# Designing a minibinder for a gamma-glutamylcyclotransferase family protein

How does a helical binder grip a surface made mostly of loops? This site, on a gamma-glutamylcyclotransferase family protein from Verrucomicrobiales, mixes exposed backbone with tryptophan rings and charged side chains. A binder must cover the greasy patches while replacing the hydrogen bonds that polar groups make with water.

Target sequence: MSDERSGLVFVYGTLRKGASNHWRMEAAARRGPARVRGWLYTIDWYPGLVLDPRGDEVVGEVYEVPSKTLAALDEFEGAEFERVRAVVQPEDGKPVEAWVYAFRGGVEGRAPRRPADWLLAEE

Starting binder, 92 residues: MELSEERLERYEEAFAELDEDSAEAVRRLRREPLPDDPEGERGVDAILANLLAQHEKIKAEGATPASRRRFKRLLRRRFREIRALIREFARQ

Folding the sequences together gives this model.
């Protein structure tokens, strides 16, 4: 099977269009808005996502990411995040598999933030 | 797009339409050392542009005390994000 879809990355936080680290995506081709099932947490000035099919519809974006950019993102995300595969739902299209940087830290005692969209105000 | 003094003035004026505290946040940013790097400047501008878009959405929907409070919370968080970006570009 072609690994073309292994180059897709779903971003939900500071890499999104309109966020502080979006410049790190300049070599990537934006596919568009999408959602993934999980729980979005406020870690600090940045969020963390815990994937869970029972979770909220977490708002994000899908990018086609060149291998050099993917390697740089792995380095940037560091030890707090793990790059895993997940099924994401584009706003206009069929579900696709994409890489997601899932938060590895503990979220015990934290409530998921809502709405599950990092660029909107917390309710 | 580069983050010029003229562009910062426009952000300040736009945010003042919501309230003076929002305009003051931009004025404080203008007094800080901004990134001396085009990528850092683009990041700050992207955050401010997104905030402006959210402000315009609130205006179009009919601003309320509740939506203004929610916007102010968003603005405070986004400015923490800007400060983190500035620190990132200041590191050697």
């Amino acid at each position: 099977m072609s690994d073309e879809r292994s180059g897709l990355v779903f971003v939900y936080g500071t890499l999104r269009k309109g966020a502080s680290n979006h410049w790190r995506m300049e070599a990537a081709a934006r596919r568009g808005p999408a959602r993934v099932r999980g729980w979005l947490y406020t870690i600090d000035w940045y969020p963390g996502l815990v994937l869970d099919p029972r979770g909220d519809e977490v708002v994000g974006e899908v990018y086609e990411v060149p291998s050099k950019t993917l390697a740089a993102l792995d380095e940037f995300e560091g030890a707090e995040f793990e790059r895993v595969r997940a099924v994401v739902q584009p706003e206009d299209g069929k579900p696709v598999e994409a890489w997601v940087y899932a938060f590895r830290g503990g979220v015990e005692g934290r409530a998921p933030r809502r709405p599950a969209d990092w660029l909107l105000a917390e309710e | 797009m580069e983050l010029s003094e003229e562009r910062l003035e426009r952000y300040e004026e736009a945010f003042a339409e919501l309230d003076e505290d929002s305009a003051e946040a931009v004025r404080r940013l203008r007094r800080e050392p901004l990134p001396d790097d085009p990528e850092g400047e683009r990041g700050v501008d992207a955050i401010l542009a997104n905030l402006l878009a959210q402000h315009e959405k609130i205006k179009a929907e009919g601003a309320t005390p509740a939506s203004r409070r929610r916007f102010k919370r968003l603005l405070r968080r986004r400015f923490r994000e800007i400060r983190a970006l500035i620190r990132e570009f200041a590191r050697q």

All structures and binding outcomes here come from computed models of the complex, not from measurements. The binder meets the target through helices 3 and 4. Each variant carries swaps in the binder and is made from, and compared with, the current lead, initially the starting design.

## E81L/L85F

Q: On helix 4, Glu81 hydrogen-bonds to the side chain and backbone of target Ser20 and touches target Trp45. Leu85 also rests against that serine. What happens with leucine at 81 and phenylalanine at 85?

A: Predicted affinity is much lower, and no reliable binding arrangement emerges. Leucine cannot make glutamate's hydrogen bonds, a plausible cause, though phenylalanine's bulk may contribute.

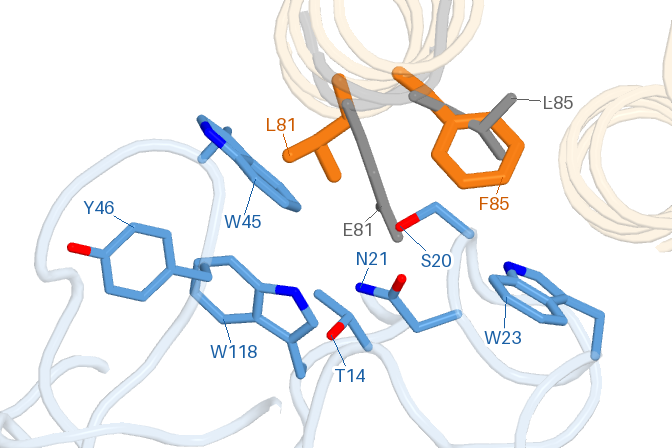
E81L/L85F, with old side chains in gray, new ones in orange and target residues, including Ser20 and Trp45, in blue. Only one of the repeated predictions is pictured each time, with dashes for its possible hydrogen bonds; some don't hold up in repeat predictions, and the text doesn't count them.

## E39M/F89V

Q: Glu39 on helix 3 and Phe89 on helix 4 both contact target Trp23, and Glu39 lies near the like-charged target Glu26. How do methionine and valine fare in their places?

A: Predicted binding is greatly reduced, leaving the binder's placement uncertain. Lost aromatic packing may outweigh any relief of charge repulsion, but the two effects cannot be separated.

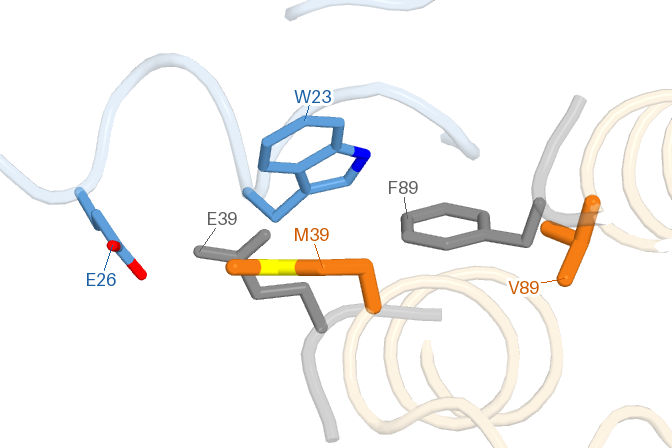
E39M/F89V beside target Trp23 and Glu26.

## R70A/F89S

Q: Arg70 on helix 4 lies against target Glu123, and Phe89 against target Trp23. What if they shrink to alanine and serine?

A: Predicted affinity is lower, with no dependable model of the complex. Trimming contacts at both ends of the helix probably loosens its hold.

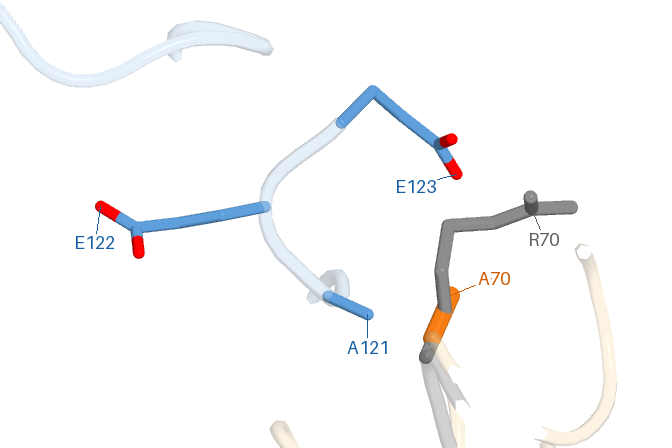
R70A with target Ala121, Glu122 and Glu123.

## I47L

Q: Ile47 on helix 3 sits against target Ala19 and Ser20. What does its isomer leucine do there?

A: It sharply reduces predicted binding, and the binder finds no clear position. Both residues are hydrophobic, so shape is the likely issue: leucine branches farther from the backbone.

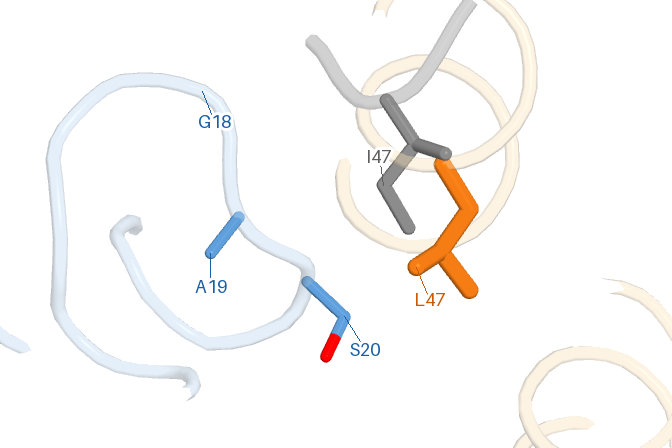
I47L next to target Gly18, Ala19 and Ser20.

## E81T

Q: Glu81 hydrogen-bonds to target Ser20 and touches target Trp45. How does threonine, also polar, compare?

A: Predicted affinity is far lower, and the docking is uncertain. Threonine is uncharged and probably too short to reach the serine.

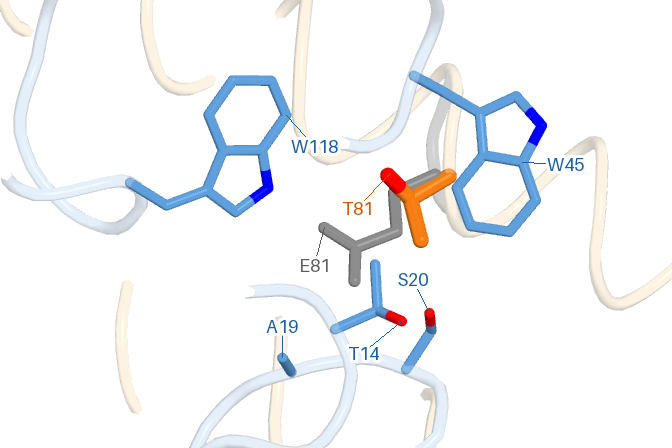
E81T near target Ser20, Trp45 and Trp118.

## R78E

Q: Arg78 on helix 4 hydrogen-bonds to the backbone of target Gly18. What follows from reversing its charge?

A: Predicted binding is strongly reduced, with no trustworthy bound structure. Glutamate cannot donate a hydrogen bond to a backbone carbonyl, which may explain the loss.

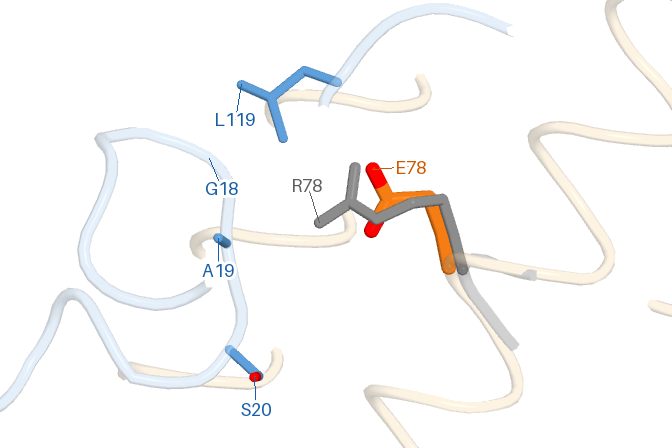
R78E with target Gly18, Ala19, Ser20 and Leu119.

## N50E/A90D

Q: Asn50 on helix 3 only grazes target Gly18 and Leu119, while Ala90 on helix 4 has no lasting contact. What if both become acidic?

A: The variant has much lower predicted affinity and no settled orientation. Extra negative charge may suit this acid-rich site poorly, though either swap could be responsible.

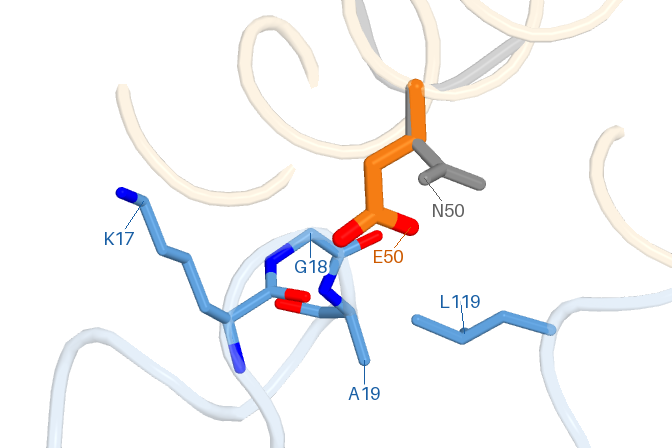
N50E near target Lys17, Gly18, Ala19 and Leu119.

## L85M

Q: Leu85 on helix 4 rests on target Ser20. What does methionine change?

A: Predicted binding is essentially unchanged, so the starting design remains the current lead. Methionine keeps the contact, suggesting that a flexible hydrophobic chain of similar size serves equally well.

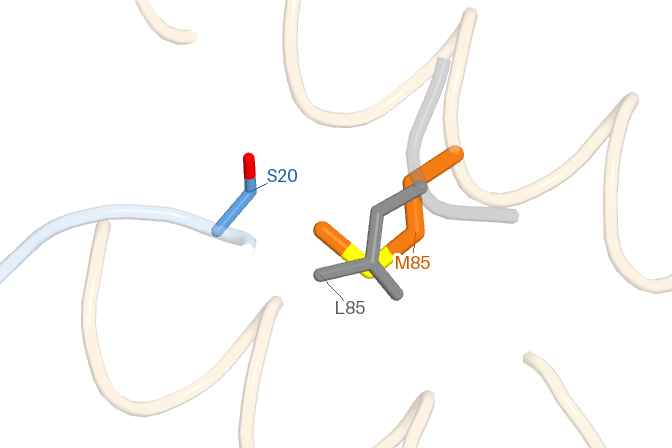
L85M against target Ser20.

## Q54N

Q: Gln54 on helix 3 lightly brushes target Leu119 and Leu120. What happens when its side chain is shortened by one carbon?

A: Predicted affinity is much higher, and this variant becomes the current lead. Asn54 hydrogen-bonds to the backbone of target Leu119 and Ala121 and touches Leu120 between them. The shorter chain appears to hold its amide at a suitable distance from this loop.

Other contacts shift too. Binder Asn50 gains a bond to the target's Leu119 backbone, Arg78 moves its backbone bond from target Gly18 to Trp118, and Ala46 moves from target Gly18 to Ala19. Glu81 loses its bond to the backbone of target Ser20.

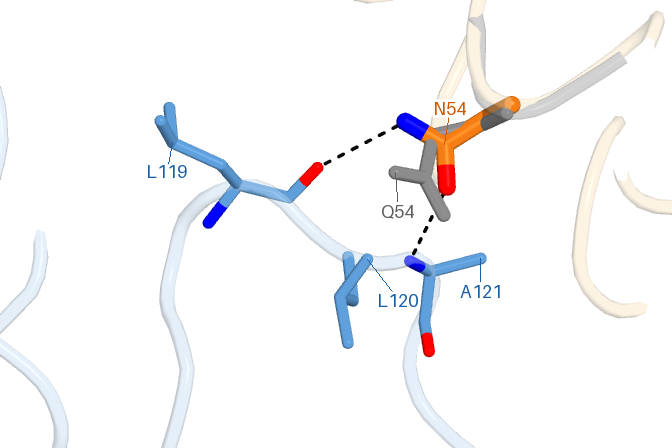
Q54N alongside target Leu119, Leu120 and Ala121.

## E88D

Q: Glu88 on helix 4 forms a salt bridge with target Arg24. How does the same charge fare on a shorter chain?

A: Predicted binding is greatly reduced. Asp88 has no persistent target contact, and several other contacts rearrange. The bridge seems to need glutamate's reach.

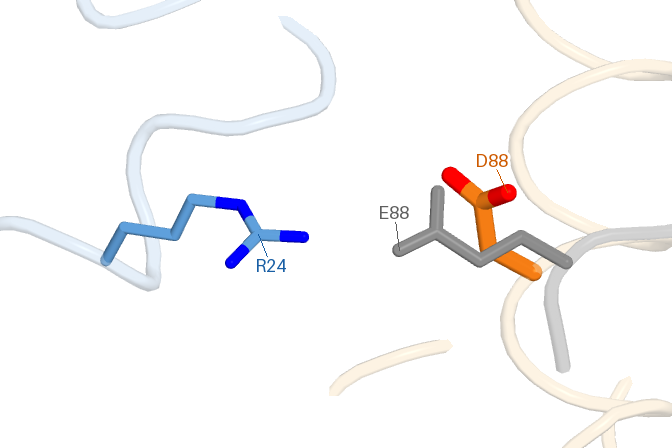
E88D and target Arg24.

## R70M/R80S

Q: On helix 4, Arg70 now touches target Glu122 and Glu123, and Arg80 forms a salt bridge with target Asp44. What do methionine and serine do here?

A: They give far lower predicted affinity and an ill-defined complex. Removing two positive charges that face acidic residues is a likely cause.

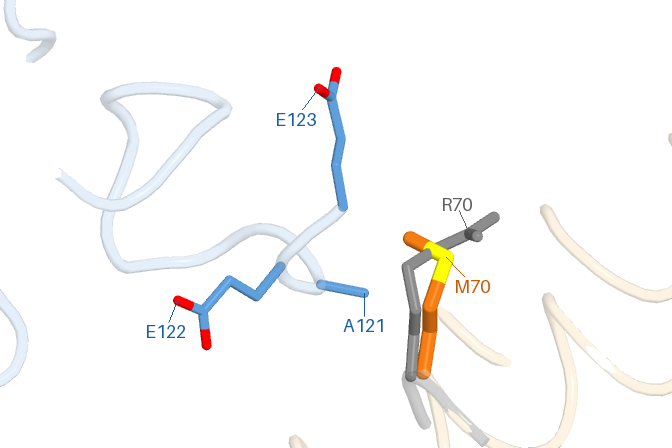
R70M beside target Ala121, Glu122 and Glu123.

## E39A

Q: Glu39 lies against target Trp23. What comes of cutting it back to alanine?

A: Predicted affinity is much lower. Ala39 still touches the tryptophan, while binder Arg77 loses its salt bridge with target Glu122, among other shifts. A methyl group may cover the ring too thinly, but the contacts do not settle the cause.

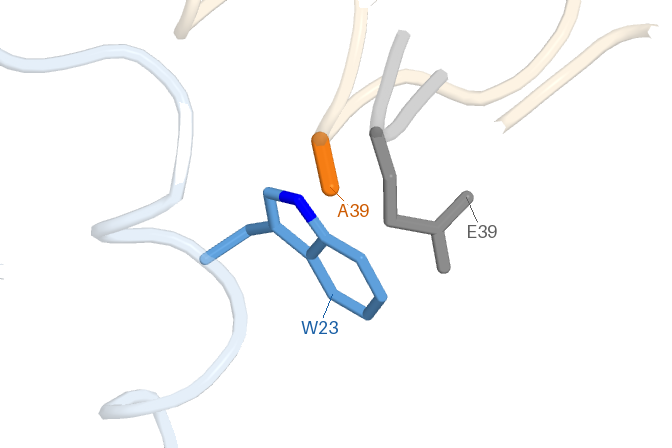
E39A against target Trp23.

## R70M/A84P

Q: Arg70 contacts target Glu122 and Glu123, and Ala84, within helix 4, contacts target Trp45. What is the effect of methionine at 70 and proline at 84?

A: Predicted binding is sharply reduced. Met70 touches target Ala121, Glu122 and Glu123, but Pro84 loses the tryptophan. Proline may distort the helix, and the lost charge at 70 could also matter.

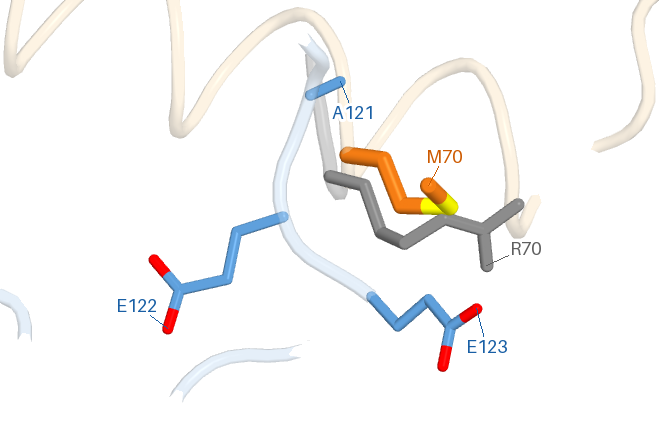
R70M with target Ala121, Glu122 and Glu123.

## R70D/L74R

Q: Arg70 faces target Glu122 and Glu123, while Leu74, a helical turn away, rests on target Ala121. What if they become aspartate and arginine?

A: Predicted affinity is far lower, with no convincing docked arrangement. Aspartate may repel the glutamates, and arginine may fit poorly at a nonpolar contact.

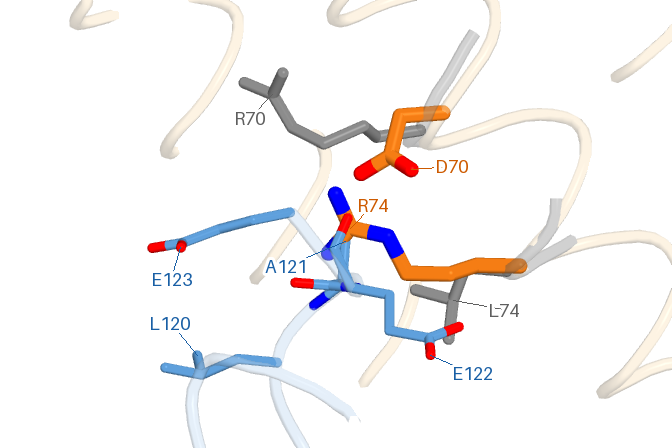
R70D/L74R near target Leu120, Ala121, Glu122 and Glu123.

## R42D

Q: Arg42 on helix 3 makes a salt bridge with target Glu26. How does aspartate compare?

A: The swap greatly reduces predicted binding. Asp42 makes no sustained contact, probably because a short acidic chain replaces attraction with repulsion.

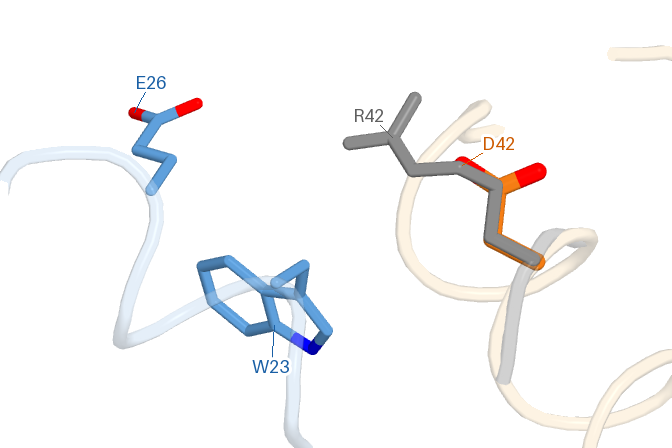
R42D with target Trp23 and Glu26.

## G40L/N54Q

Q: Gly40 on helix 3 has no regular target partner, while Asn54 bonds to the backbone of target Leu119 and Ala121. What happens with leucine at 40 and glutamine back at 54?

A: Predicted affinity is much lower. Gln54 touches target Leu120 but loses the backbone bonds, and Leu40 gains no partner. This fits the earlier preference for asparagine, although Leu40 may share responsibility.

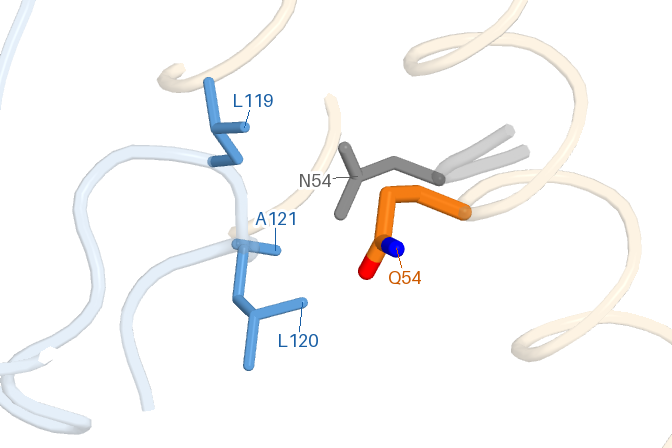
N54Q beside target Leu119, Leu120 and Ala121.

## R70N/E81T

Q: Arg70 touches target Glu122 and Glu123, and Glu81 bonds to target Ser20 and contacts target Trp45. How do the smaller, neutral asparagine and threonine fare?

A: Predicted binding is strongly reduced, and the binder's position is unresolved. E81T alone was damaging in the starting design and may suffice here, leaving the part played by Asn70 unknown.

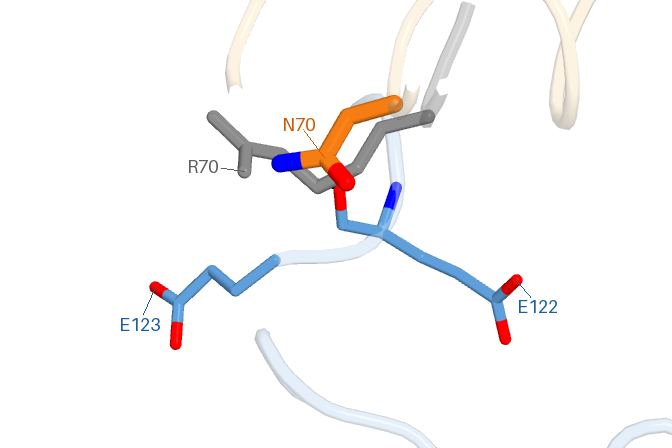
R70N near target Glu122 and Glu123.

## E39N/I47V

Q: On helix 3, Glu39 contacts target Trp23 and Ile47 contacts target Ser20. What results from shortening them to asparagine and valine?

A: Predicted binding is improved, and both swaps join Q54N in the current lead. Each keeps its partner, while binder Glu81 and Leu85 gain packing against target Ser20. Valine retains the branching near the backbone that leucine lacked, and asparagine removes a charge while offering more surface than alanine. Either or both could explain the gain.

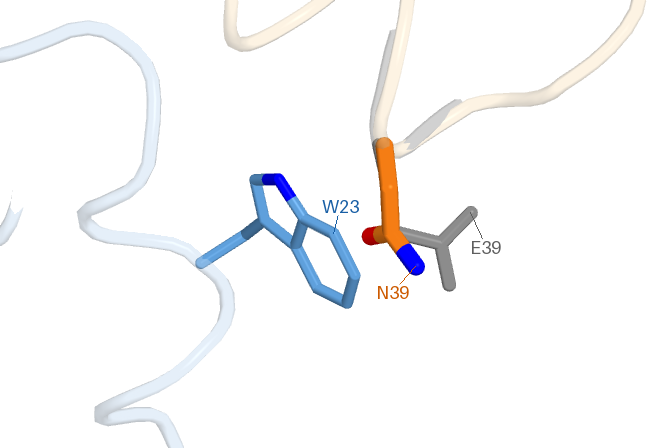
E39N against target Trp23.

## R77L

Q: Arg77 on helix 4 lies across target Thr42, Trp45 and Trp118 and forms a salt bridge with target Glu122. What does leucine do in its place?

A: Predicted binding is about unchanged, and the current lead keeps arginine. Leu77 preserves the packing without the bridge, suggesting that nonpolar contact matters more here than charge.

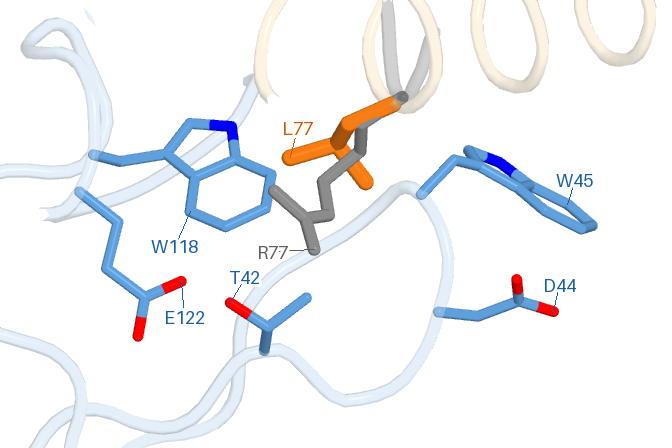
R77L among target Thr42, Asp44, Trp45, Trp118 and Glu122.

## What this target wants from a binder

The best design overall carries E39N/I47V/Q54N. Its interface is modelled with confidence, and its predicted affinity is much higher than that of the starting design.

Final sequence: MELSEERLERYEEAFAELDEDSAEAVRRLRREPLPDDPNGERGVDAVLANLLANHEKIKAEGATPASRRRFKRLLRRRFREIRALIREFARQ

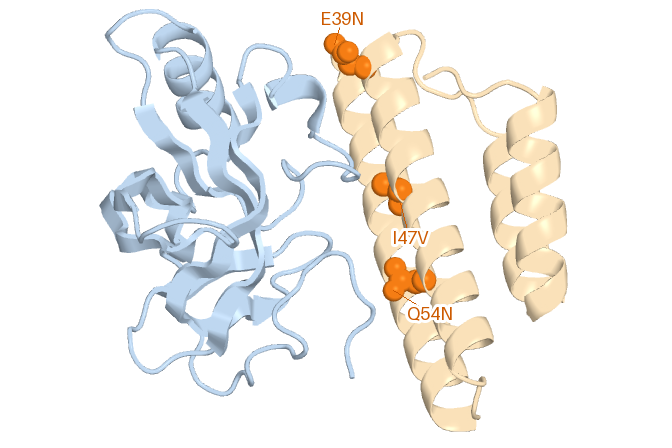
The final complex, with the target in pale blue, the binder in pale orange and the side chains changed by E39N/I47V/Q54N as orange spheres.

The predictions favor polar side chains sized to meet the target's loops. Asn54 is the clearest case, joined by Asn50 and Arg78 along the target backbone from Trp118 to Ala121, and by Glu81 at target Ser20. They also favor long, complementary charges: Arg42 for target Glu26, Glu88 for target Arg24 and, on evidence from paired swaps only, Arg70 and Arg80 near the target's acidic loops.

For packing, the favored combination is Asn39 and Phe89 at target Trp23, a beta-branched residue at 47, leucine at 74 and alanine at 84. Binder position 85 accepts leucine or methionine, and 77 accepts arginine or leucine.

The predictions argue against reversing the charge at binder positions 42 or 78, shortening Glu81 or Glu88, and placing alanine at 39, leucine at 47 or glutamine at 54. Proline within helix 4 is probably also best avoided.